# Shaping a nanobody against a DUF4911 domain-containing protein

The starting design is a 125-residue nanobody that sits across helices and loops of its target, a DUF4911 domain-containing protein from Bacillota. It uses all three CDR loops and part of its framework. Every structure and outcome here comes from computation, with nothing measured at the bench.

Target sequence: MNLFISSKEYDYHTLVKVAEMAGLAGVVGFHQAGDDYLVTFPDSDKTEALIADYKGRLKDLENNIWSH

Starting nanobody: QVQLVESGGGVVQPGRSLRLSCAASGSTSSIALMGWYRQAPGKQRELVASIFVREGITNYADSVKGRFTISRDNSKNTMYLQMNSLKPEDTAVYYCYALGRSSSSSGIREAVDYWGQGTQVTVSS

Co-folded model of the target and the binder:
Amino acid sequence: MNLFISSKEYDYHTLVKVAEMAGLAGVVGFHQAGDDYLVTFPDSDKTEALIADYKGRLKDLENNIWSH
Amino acid sequence: QVQLVESGGGVVQPGRSLRLSCAASGSTSSIALMGWYRQAPGKQRELVASIFVREGITNYADSVKGRFTISRDNSKNTMYLQMNSLKPEDTAVYYCYALGRSSSSSGIREAVDYWGQGTQVTVSS
């Protein structure tokens, strides 16, 4: 199952680092497809939840770690 | 723009505890994500624990689950690692890490890595 992310929203380093720090290193793959990055998740009944969690972590990068 | 300073490392016997601290200063409001990494001699650096902005969102390496606890004190811009039941295998230099936002914001989220200088933890009889 694949997640497409615009290279205009996040750079590659950010995508890889967030995945590493979320414990997804070795679980997901990263590829470039034109102007998008492709994050490949394993085919499992948990994958929809993993994608939602990963997207939420990316969104949270807008916030200050020290505040609510 | 961000400085990270670790403290609390030392030499302890197996089974004992240590608490590491990482104080952040400078442009601390730009920090979005923090964690602890460690590196033993001749080994690759590995993630130990991470903490995200959302309350209670943490991750741990399998080798430390149930023994280590990451936490933060937002009023002090300080992250902690409580290390209980220490084993010789935990011997390493421990590094504080932060992922910060760039001040550039043209629709691409550019991240900046910040590293502390490291603090030695040695678990030996």

Numbering is sequential along each chain. CDR1 lies against the target's Ile65 and Trp66, CDR2 meets its Arg57 and Asp60, and CDR3 reaches toward its Glu9 and His13. The binder's Leu33, Leu47, Ser50, Phe52 and Tyr97 gather around target Met21.

What happens with F52L and R109S? The pair scores far below the starting design, which remains the parent sequence. In CDR2, Phe52 rests against the target's Met21, Ala22 and Arg57, while Arg109 in CDR3 forms a salt bridge with target Glu62. Serine cannot supply that charge, but the variant has no reliable pose to reveal the cause.

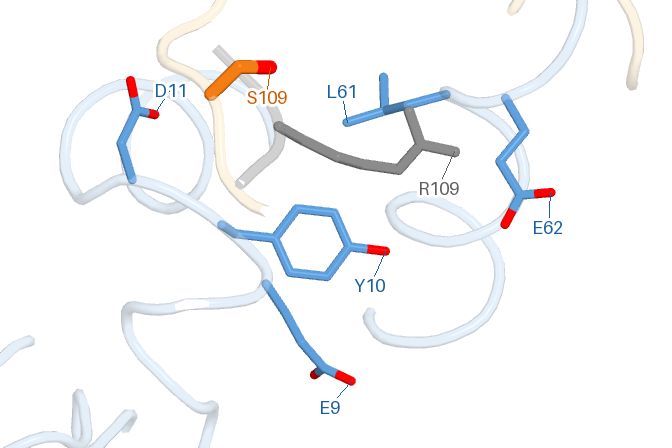
R109S laid onto the parent's pose near target Tyr10 and Glu62, with the old side chain gray, the new one orange and target residues blue. In every panel, a dashed line is a polar contact in that particular model; only those that persist from model to model count as bonds in the text.

How do F52D and R54P fare in CDR2? They underperform badly in silico, leaving the pose uncertain. Aspartate brings a charge to a partly nonpolar patch, and proline removes Arg54's salt bridge to target Asp60 while constraining the loop. Either could be responsible.

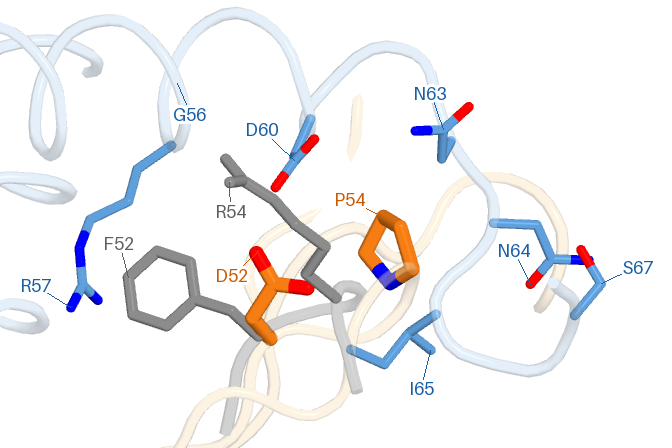
F52D and R54P on the parent's pose, near target Arg57 and Asp60.

What about R101Y and R109Q in CDR3? This step is expected to hurt. Arg101 hydrogen-bonds to the target backbone at Leu61 and Asn63; tyrosine instead bonds to target Thr14 and leans on Leu61 and Ile65. Gln109 holds no lasting contact. The pose shifts and CDR1 loses its hydrogen bonds to target Ile65 and Trp66, a plausible source of the cost.

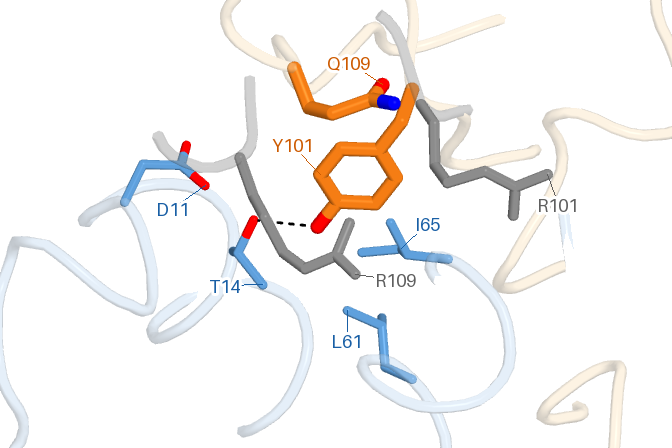
R101Y and R109Q near target Thr14, Leu61 and Ile65, with the old binder laid onto the new pose.

Where do T28Y, F52I and N59E lead? They score far below the parent sequence. Thr28 in CDR1 bonds through its backbone to target Trp66, while Phe52 and Asn59 in CDR2 both touch target Ala22. With no dependable pose for the variant, the blame cannot be divided.

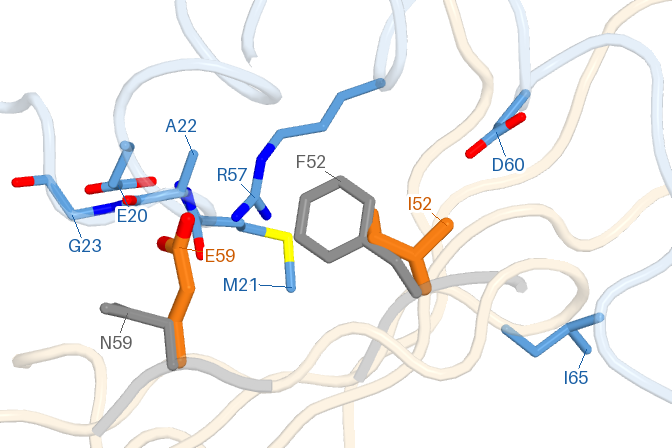
F52I and N59E on the parent's pose, near target Met21, Ala22 and Arg57.

What do S29P, R101F and D113S do together? They are expected to reduce affinity sharply. Ser29 in CDR1 only brushes target Asn64, but Asp113 in CDR3 hydrogen-bonds to target His13. Serine may not reach as far, and phenylalanine cannot reproduce Arg101's side-chain hydrogen bonds, though the new pose is too uncertain to check.

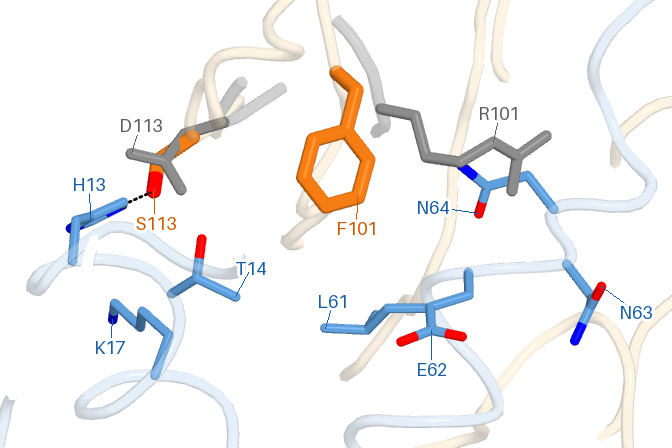
R101F and D113S with target His13, Leu61 and Asn63.

How does CDR1 take T28H and I31L? The variant underperforms by a wide margin in silico and cannot be placed reliably. Ile31 lies against target Ile65 and pairs with it backbone to backbone. Backbone bonds could in principle survive both replacements, so the contacts leave this result unexplained.

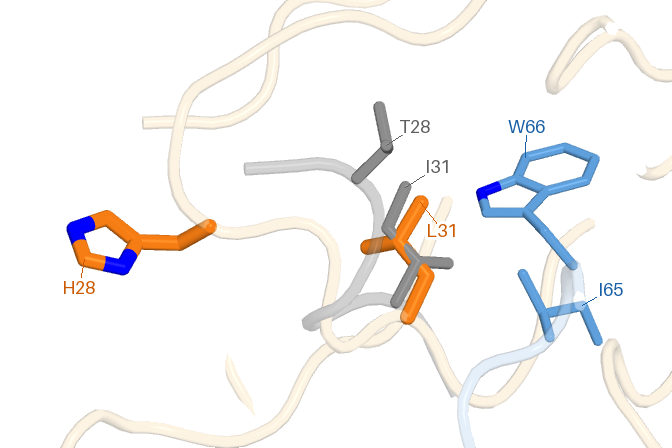
T28H and I31L on the parent's pose, beside target Ile65 and Trp66.

What comes of G35F with Y97W? This pair scores below the parent sequence, again without a trustworthy pose. Gly35 in CDR1 grazes target Met21, and Tyr97 in CDR3 rests on target Lys17 and Met21. Enlarging both may crowd that helix.

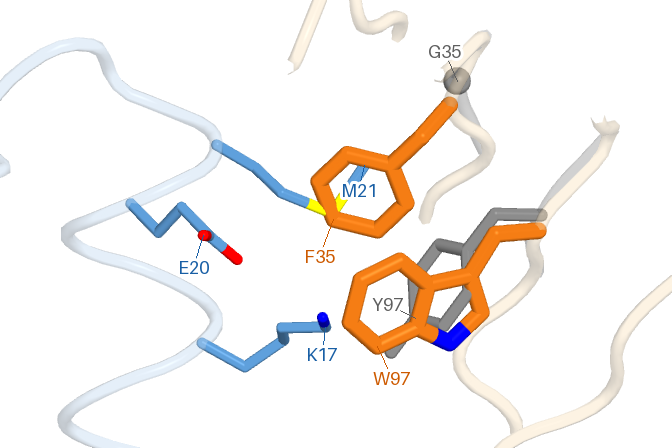
G35F and Y97W on the parent's pose, near target Lys17, Glu20 and Met21.

And Y97V with I108R? The combination outperforms the starting design in silico and becomes the parent sequence. Val97 retains only faint contact with target Lys17 and Met21. Further along CDR3, Arg108 trades isoleucine's backbone bond to target Lys8 for a bond to the backbone of Ser7, and lies along Lys8, Glu9 and Asp11. A positive side chain may suit those acidic neighbors, though neither replacement is tested alone.

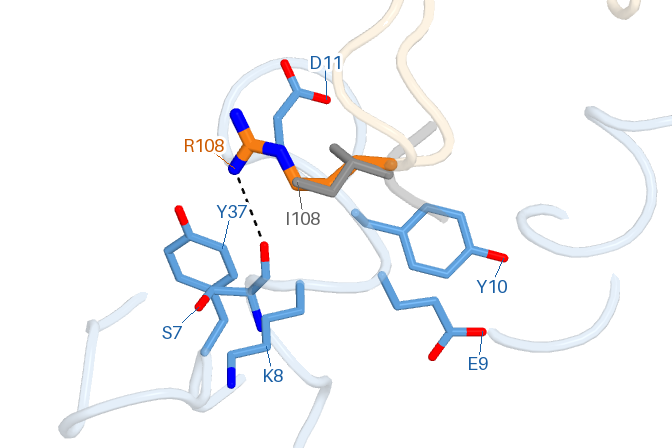
I108R beside target Ser7, Lys8, Glu9 and Asp11.

What follows from A32V, V53N and V97Y? They are expected to enhance affinity, and all are carried forward. Val32 in CDR1 keeps alanine's contact with target Leu61, and the restored Tyr97 settles back onto target Lys17 and Met21. In CDR2, Val53 simply rests against the target's Asp60, Asn63 and Ile65. Asparagine still touches Ile65 and adds hydrogen bonds to the target's Ser67 and the backbone of Asn64, suggesting that a polar group suits this loop.

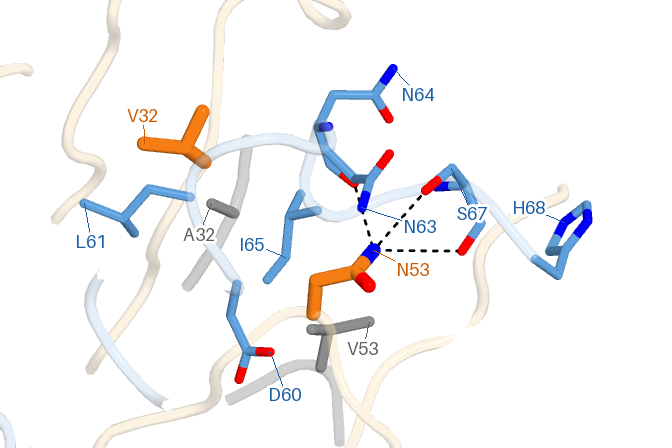
A32V and V53N with target Leu61, Asn64, Ile65 and Ser67.

How do S29D and S50I compare? They score far below the new parent sequence, with no clear pose. Ser29 is peripheral, but Ser50 in CDR2 hydrogen-bonds to the backbone of target Met21. Isoleucine removes the hydroxyl and adds bulk, making it the likelier suspect.

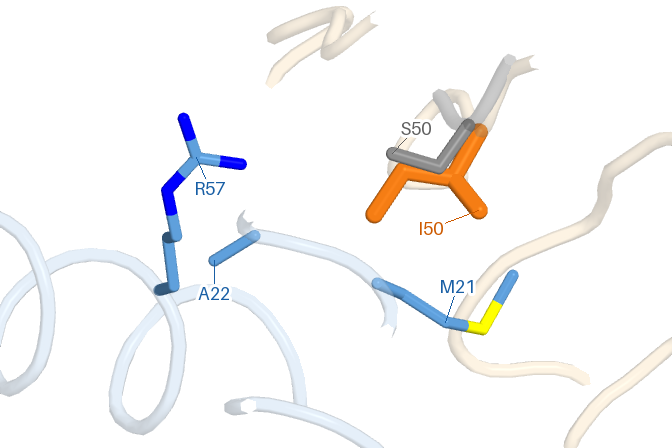
S50I on the parent's pose, near target Met21, Ala22 and Arg57.

What is the effect of I51Y and Y97R? The step is expected to hurt. Tyr51 in CDR2 meets target Ile65 more fully than isoleucine does, and Arg97 swaps tyrosine's contact with target Lys17 for a salt bridge to Glu20. Elsewhere, the binder's Leu33 loses touch with target Val18, and its Arg72 with target Trp66. Such losses may outweigh the new charge pair.

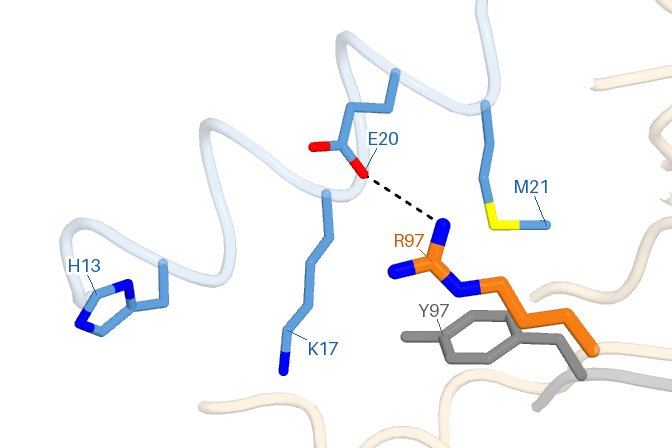
Y97R with target Lys17, Glu20 and Met21.

How about L33F, R54S and R109M? Together they underperform in silico. Phe33 in CDR1 extends leucine's contacts with target Val18 and Met21 to Lys17 and Leu61, while position 109 has no stable contact before or after. Ser54 exchanges the salt bridge to target Asp60 for hydrogen bonds. The binder's Arg101 comes away from target Tyr10 and Leu61, perhaps displaced by the larger ring.

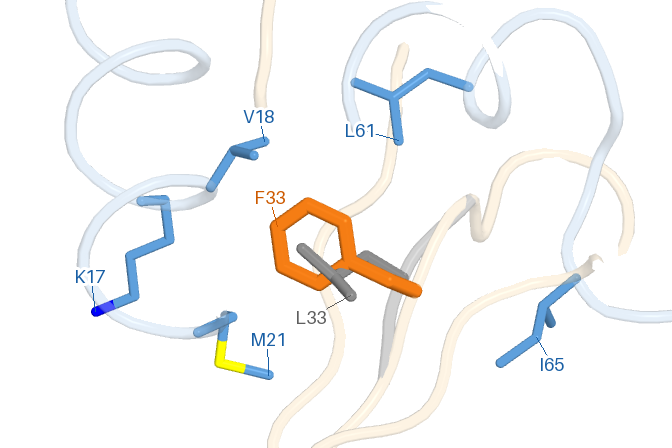
L33F among target Lys17, Val18, Met21 and Leu61.

What changes with V32A, I57A and R108I? The variant scores about level with the parent sequence, which is retained. Alanine at 32 touches target Leu61 as valine does, and binder positions 57 and 108 have marginal contact at most, before and after. That fits a neutral result, although opposing effects could cancel.

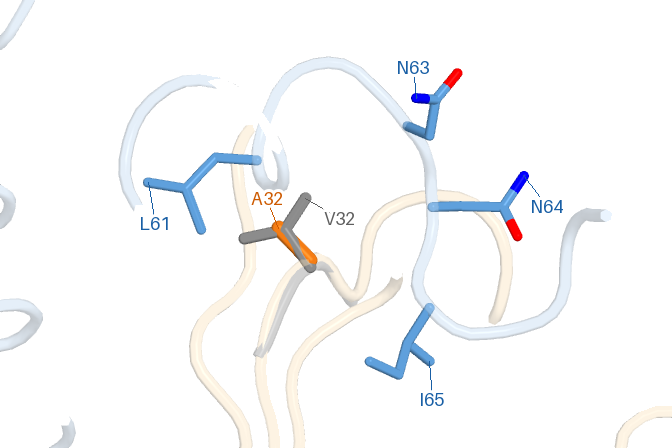
V32A near target Leu61, Asn63 and Ile65.

What if CDR2 receives F52G and R54G? The pair is expected to help, and it joins the parent sequence. Phe52's contacts with target Val18, Met21 and Arg57 disappear, as does Arg54's salt bridge. In exchange, the backbones of Asn53 and Gly54 hydrogen-bond to target Asp60, and the binder's Ile57 settles against it. Small, flexible glycines probably let the loop fit closer, though their separate contributions are unknown.

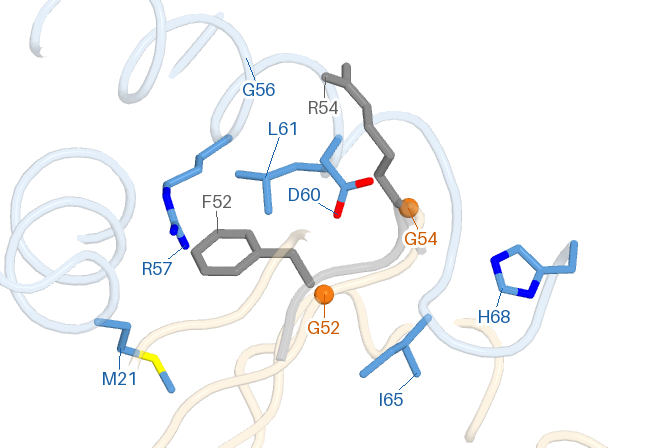
F52G and R54G with target Met21, Arg57, Asp60 and Ile65.

Where do I31V and G35E land? They score far below the parent sequence. Val31 preserves isoleucine's contacts with target Ile65, and Glu35 gains a salt bridge to target Lys17. However, framework Tyr37 loses its hold on target Glu20, and Leu33 leaves target Val18. A charged side chain in glycine's place may disrupt the fit along this helix.

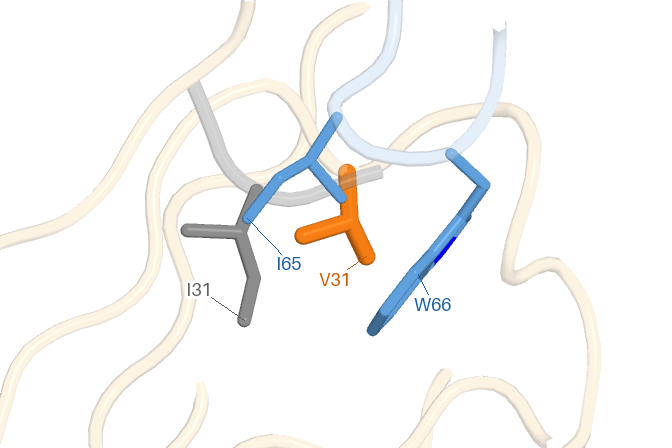
I31V beside target Ile65 and Trp66.

What do G52L and T58P bring to CDR2? They are expected to reduce affinity greatly. Leu52 presses on target Arg57, where glycine only skims Asp60 and Ile65. Proline, which has no backbone NH, loses Thr58's backbone bond to target Arg57. The bonds from Asn53 and Gly54 to target Asp60 also vanish, suggesting that bulk, rigidity or both undo the close fit.

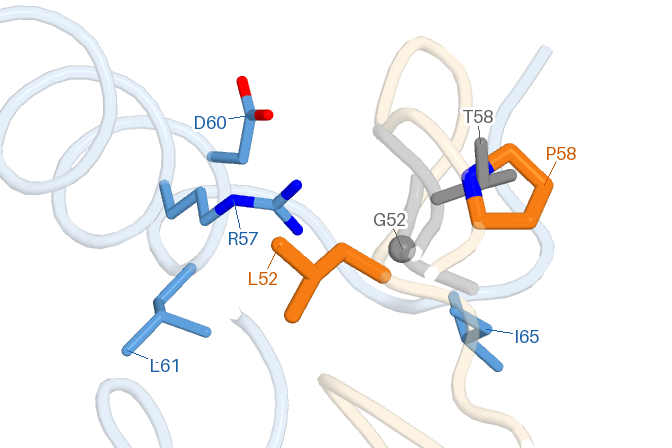
G52L and T58P near target Arg57, Asp60 and Ile65.

The best design overall carries A32V, F52G, V53N, R54G and I108R. It scores far above the start, and its interface is predicted with confidence.

Final nanobody: QVQLVESGGGVVQPGRSLRLSCAASGSTSSIVLMGWYRQAPGKQRELVASIGNGEGITNYADSVKGRFTISRDNSKNTMYLQMNSLKPEDTAVYYCYALGRSSSSSGRREAVDYWGQGTQVTVSS

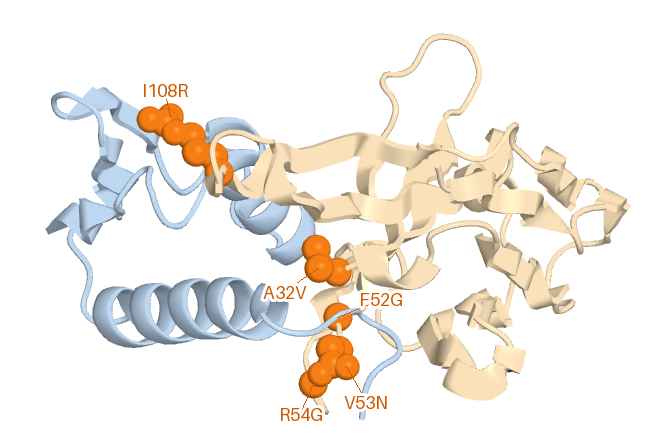
The final complex, with the target pale blue, the binder pale orange and side chains that differ from the start as orange spheres.

The predictions favor a binder that covers the target's Lys17, Val18 and Met21 with nonpolar and aromatic side chains: Leu33, Leu47, Tyr97 and Leu99. Hydrogen bonds border that patch, from binder Tyr37 to target Glu20, from Ser50 and Asn59 to the backbone of target Met21, and from Asp113 to target His13. The target's Ile65 and Trp66 form another anchor, held by the CDR1 backbone, nonpolar Ile31 and Met34, and framework Arg72, Asn74 and Asn77. Near target Asp60, the favored CDR2 has glycines at 52 and 54 around a polar Asn53, with its backbone available for bonding. In CDR3, the long, polar Arg101 stays in contact, while position 108 appears to matter less.

The things to avoid are less certain, because every step combines replacements. The predictions lean against bulk or charge at binder position 35, a larger nonpolar residue at 50, aromatics at 101 and prolines in CDR2. Leucine, isoleucine and aspartate at 52 appear only in variants that score far lower. Nor do the predictions favor a new salt bridge when the surrounding fit is lost along the way.